Editing a nanobody against a PIN domain protein

The target is a PIN domain-containing protein from the Patescibacteria group, and the sequence used here may be a single domain of it. The site is largely helical and mixes hydrophobic side chains with polar and charged ones. All structures and binding outcomes below are computed predictions, and none comes from an experiment.

Target sequence: MRIFVDSDVVVSSFLSQLGAAHFLLSITSIQIFISSLSKKGLETVIKRLGIGSDMLTTLIKNNLEVAILSESLSEIKESFKQYVLDENDAHILAGAKAAKANFLITYNVKDFKIEKIKQDLGILALTPGNFLQYLRSIE

Starting nanobody sequence: QLQLVESGGGLVQAGGSMRLSCAASGSFTNYVDGWHRQAPGKQRELVAAIHSGNADYDDSVKGRFTISRDNTKNTVYLQMNSLKVEDTAVYYCARISLNPVIPGEYWGQGTQVTVSS

Modelled complex:
């Protein structure tokens, strides 16, 4: 099982040790991806918040895989803008596809055209909490 | 045209309570919101940060301060209880973009909180 996580999930895992995002990112039996572009953005956010960069480095080393985005931003927007309300979010779908993800995990599910993503890409967009409920339902 | 406007600061006696508000305008929604403070002669420090209902606090304010967000008003709050003289500072709200395509950090002008003994 392969999941792609939006940057909001990663940051929320650092803000709360007791939340669904933190628990999800600790699961070792699933492959959890971020994109190379998301990694770069997370590094900036962590620096500005004053959260130790070791938390992100450790998380990537132990629990996350990085899917490389080699296309230009304009190519990504052209290919994926139809799946998002704001074309500046298109890179999230590009990352999920590059990771060959079955799931996109985000708190901002309303920012995505969920049914079109499912129909065209076979990717299910869920919140962290809803994804954990799904995992419990199949055990 | 992202603008942040703090309000709610002022003078309060030690042990008292105060709520700060940060009204945001703009077209982007994927931010981490936070409150920072700068006491006289000190560097600015993070007080609290929030995203999607998950919040973290500096140890010096845990249990006394609460950050919250009202998405319908695009407003972030800092509820400050059991105030101490050492909480005296200029308080700034901040928004930091989570979107690497649209990077940015935005700051309010600051509001003075003065806690008297």

Residues are numbered sequentially along each chain, not by an antibody scheme. Each candidate is made from, and compared with, the parent sequence, meaning the best design so far.

What does Ala55Thr in CDR2 do? It is predicted to diminish binding and is dropped. Alanine and threonine both merely graze target Leu15, so the contacts do not explain the loss.

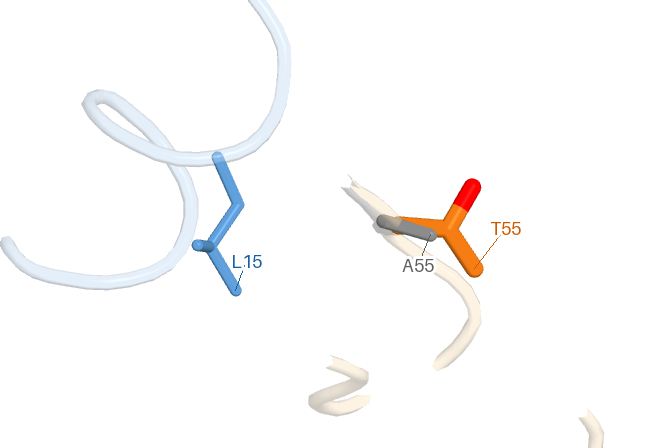
Ala55Thr is shown near target Leu15, with the old side chain gray, the new one orange and the target residue blue. Dashes in these pictures mark polar contacts in a single prediction; the text counts only contacts that most of the models share.

How does Asn30Ser in CDR1 fare? Computed binding holds about steady, and Asn30 stays. Asparagine brushes target Asp6, Asp8 and Asn108, while serine reaches only Asn108, suggesting that the lost contacts contribute little.

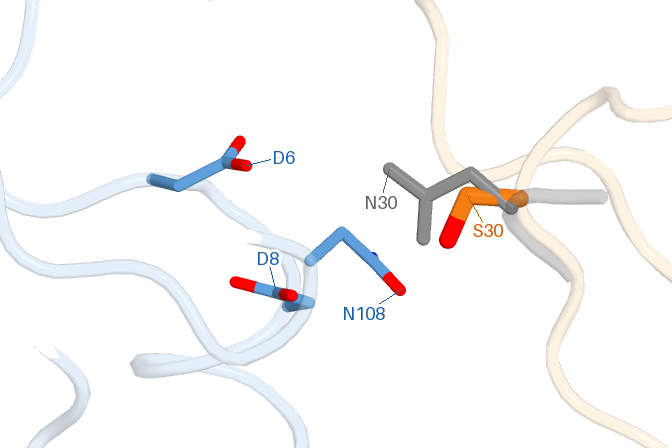
Asn30Ser is shown with target Asp6, Asp8 and Asn108.

What follows from Val32Ala in CDR1? Predicted affinity hardly moves, so valine remains. Valine rests against target Leu49, whereas alanine only skims Leu49 and Val11. Neighbors may compensate: binder His36 now meets Leu49 and hydrogen-bonds to its backbone, and binder His51 settles against Val11.

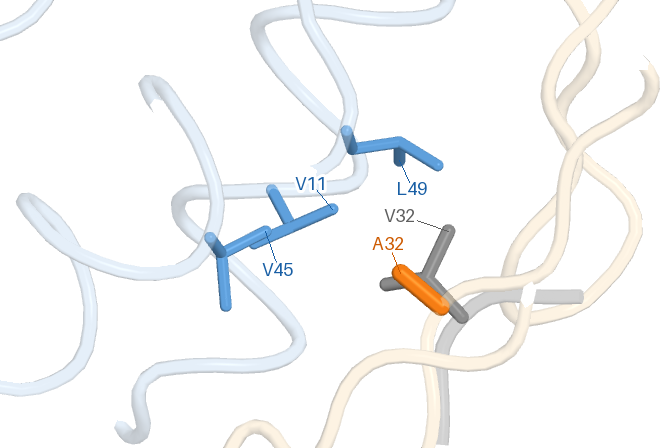
Val32Ala is shown with target Val11, Val45 and Leu49.

What is the effect of Asn99Glu in CDR3? The edit is expected to hurt and is set aside. Asparagine makes hydrogen bonds to target Asp89, His91 and the backbone of Asn88. Glutamate loses these and brings a negative charge close to Asp89, probably adding repulsion to the cost.

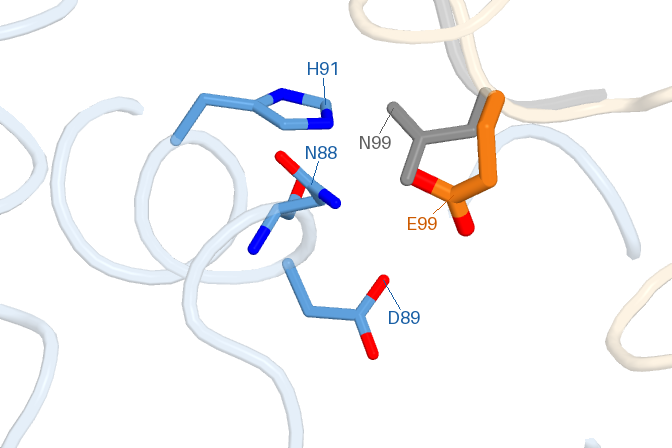
Asn99Glu is shown with target Asn88, Asp89 and His91.

How does Asn99Tyr compare with the parent sequence? Computed binding goes down sharply, and Asn99 is retained. Tyrosine hydrogen-bonds to target Asp86 and leans on Asn88, but the original hydrogen bonds vanish, and binder Val101 trades target His91 for Leu73. Both edits at position 99 suggest that this spot suits a compact amide, able to donate and accept hydrogen bonds.

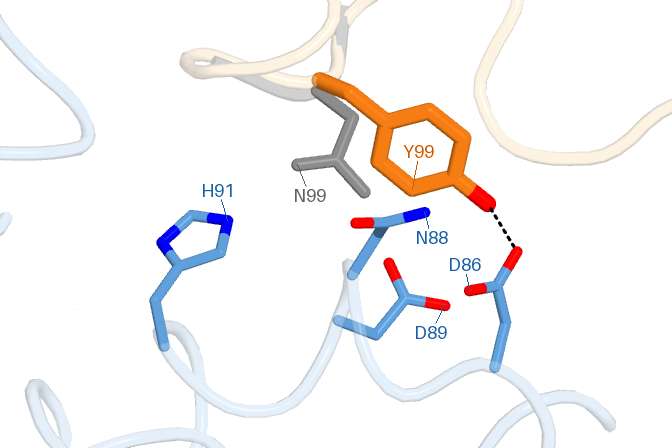
Asn99Tyr is shown with target Asp86, Asn88, Asp89 and His91.

What happens with Val101Gln in CDR3? Predicted affinity decreases, so the parent sequence stands. Valine sits against target Asn88 and His91. Glutamine keeps Asn88 and reaches Leu37 and Leu73 but leaves His91, while binder Pro100 gains target Gly41. The added contacts apparently cannot replace a small hydrophobic group beside the histidine ring.

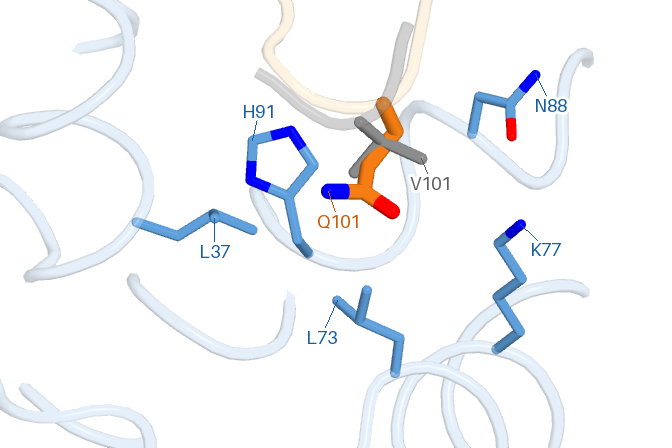
Val101Gln is shown with target Leu37, Leu73, Lys77, Asn88 and His91.

What does Asn54Ser do in CDR2? It is predicted to leave binding much as it is and is not adopted. Asparagine lies against target Ser12 and Ser16 and hydrogen-bonds to Tyr107. Serine instead hydrogen-bonds to Ser12 and nestles against it and Leu15, while binder Leu98 gains target Ser7. This looks like an even trade.

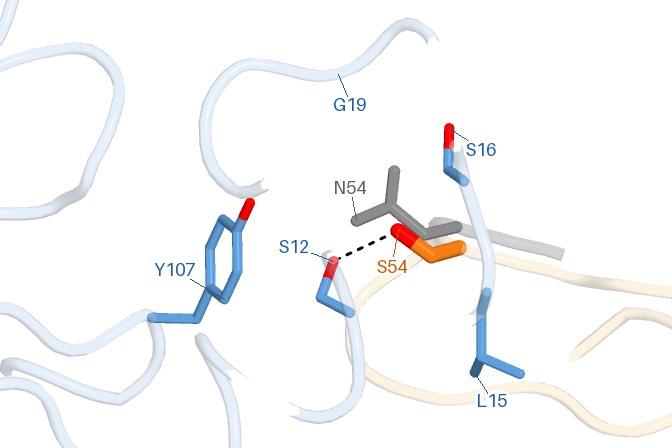
Asn54Ser is shown with target Ser12, Leu15, Ser16 and Tyr107.

And Asn54Pro? Predicted affinity is about the same, and the parent sequence is unchanged. Proline gives up the packing on target Ser12 and Ser16, and the hydrogen bond to Tyr107 fades to a faint touch. Asparagine's contacts therefore seem dispensable.

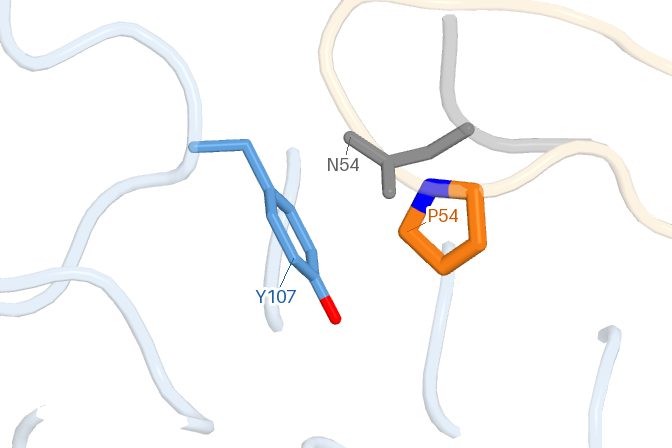
Asn54Pro is shown near target Tyr107, with the old binder laid onto the new pose.

How does Asn54Asp turn out? It is predicted to boost binding, and this candidate becomes the parent sequence. Aspartate stays against target Ser12 and Ser16 but loses the hydrogen bond to Tyr107, while binder Val32 gains packing on target Val11. Since serine and proline bring no benefit, the negative charge may matter, though the contacts do not clearly explain the gain.

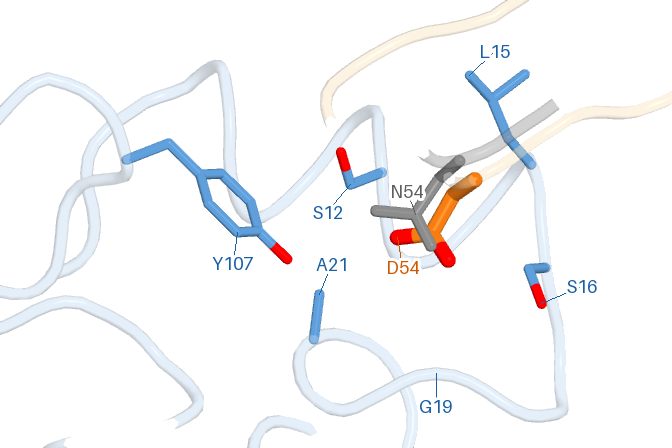
Asn54Asp is shown with target residues including Ser12, Ser16 and Tyr107.

What comes of Thr29Asn in CDR1? Computed binding stays roughly level, and threonine is kept. Its packing against target Asp111 gives way to glancing contacts with Asp86 and Asp111, at little apparent cost.

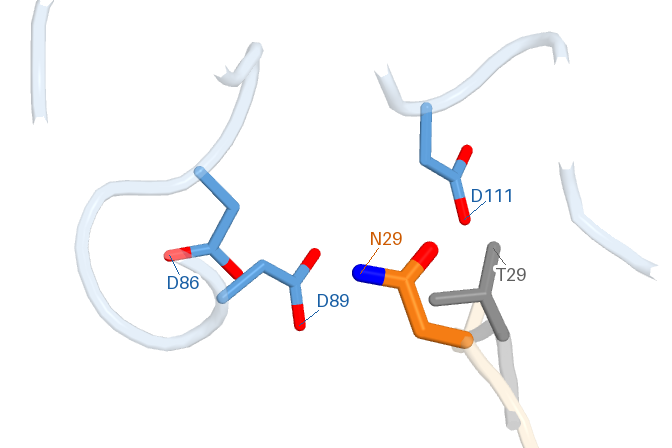
Thr29Asn is shown with target Asp86, Asp89 and Asp111.

What does Ile96Met change in CDR3? It is expected neither to help nor to hurt appreciably, so isoleucine stays. Both side chains fit against target Val45, Arg48 and Leu49, although with methionine, binder Glu105 no longer packs against Arg48. This patch seems to accept either hydrophobic shape.

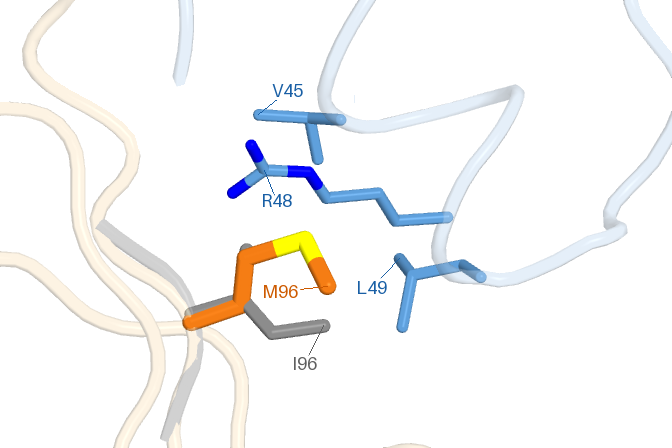
Ile96Met is shown with target Val45, Arg48 and Leu49.

How does Asp56Tyr in CDR2 affect the design? It is predicted to stabilize the complex and joins Asn54Asp in the parent sequence. Aspartate rests on target Leu15, while tyrosine covers both Leu15 and Ile51. An aromatic ring probably suits these nonpolar side chains better than a carboxylate, which is costly to remove from water.

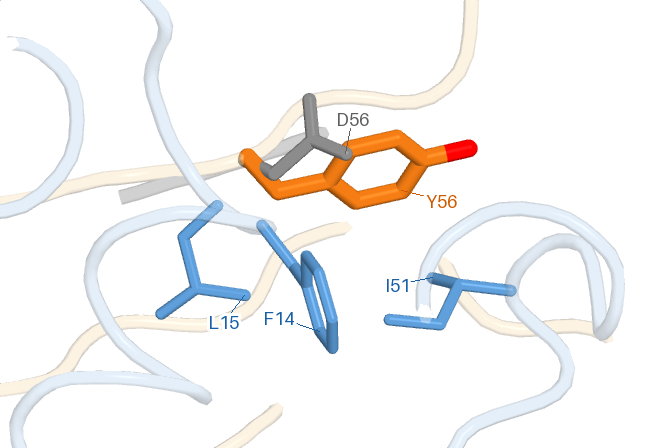
Asp56Tyr is shown with target Phe14, Leu15 and Ile51.

What about Thr29Ser in CDR1? Predicted affinity is essentially unchanged, and the edit is left out. In the current parent sequence Thr29 has no lasting contact with the target, and serine makes none either.

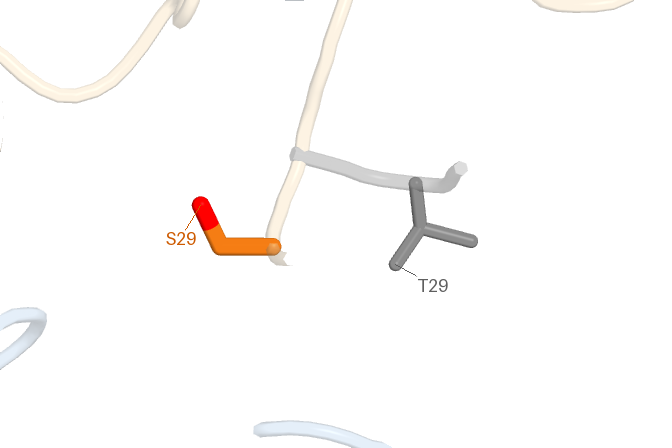
Thr29Ser is shown with the old binder laid onto the new pose and no target residue close enough to draw.

What is the result of His51Thr in CDR2? Computed binding goes up, and the edit enters the parent sequence. Histidine lies against target Asp8 and has a backbone hydrogen bond to Ser12. Threonine also hydrogen-bonds to Ser12 but packs against Leu15 instead of Asp8. With both a hydroxyl and a methyl group, it plausibly matches a place where polar and hydrophobic surfaces meet.

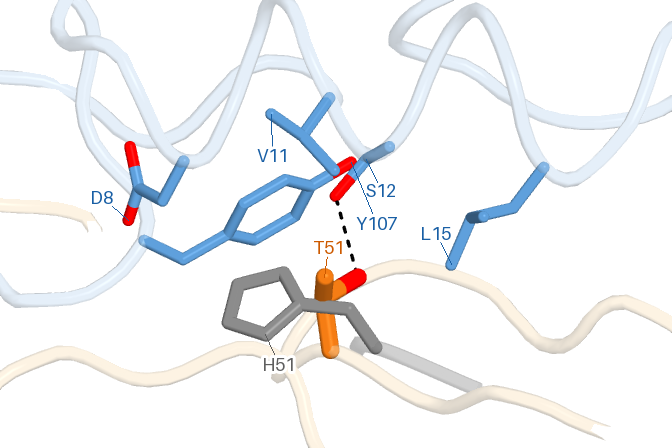
His51Thr is shown with target Asp8, Val11, Ser12, Leu15 and Tyr107.

How does Ile50Pro in CDR2 fare? It is predicted to destabilize the complex greatly and is discarded. Isoleucine only brushes target Leu15, and proline makes no steady contact. Elsewhere, binder Val32 loses target Val11, and target Ser12 loses both its hydrogen bond with binder Thr51 and its packing with binder Asp54. Proline restricts the backbone and lacks an amide hydrogen, so it may disturb the structure that positions these residues.

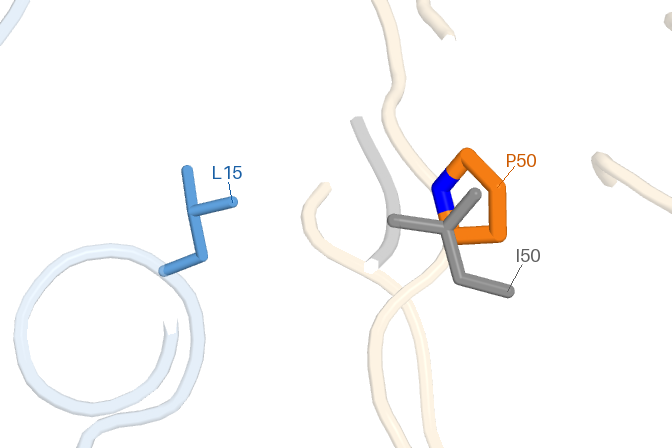
Ile50Pro is shown with target Leu15.

The best design overall carries His51Thr/Asn54Asp/Asp56Tyr, all in CDR2, and its predicted affinity increases greatly over that of the starting nanobody. Its interface is modelled with confidence.

Final sequence: QLQLVESGGGLVQAGGSMRLSCAASGSFTNYVDGWHRQAPGKQRELVAAITSGDAYYDDSVKGRFTISRDNTKNTVYLQMNSLKVEDTAVYYCARISLNPVIPGEYWGQGTQVTVSS

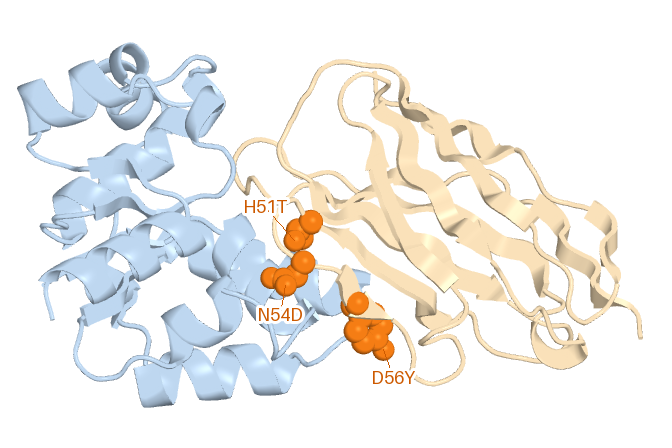
The whole final complex is shown with the target pale blue, the binder pale orange and the His51Thr/Asn54Asp/Asp56Tyr side chains as orange spheres.

Against this target, the predictions favor a CDR2 that matches a mixed surface. That means a small hydroxyl-bearing Thr51 between target Ser12 and Leu15, an acidic Asp54 beside target Ser12 and Ser16, and an aromatic Tyr56 across target Leu15 and Ile51.

In CDR3 they favor the short amide of Asn99 for hydrogen bonds to target Asn88, Asp89 and His91, a compact Val101 against target His91, and a hydrophobic isoleucine or methionine at position 96. Other CDR3 contacts go untested by edits: Leu98 sits on target Asp8, Val11 and Val45, Pro100 rests on target Leu37 and His91, and Glu105 forms a salt bridge with target Arg48.

Binder positions 29, 30 and 32 tolerate the modest changes tried. The predictions argue against glutamate or tyrosine at 99, glutamine at 101, threonine at 55 and proline at 50, where a residue that scarcely meets the target appears to support others that do.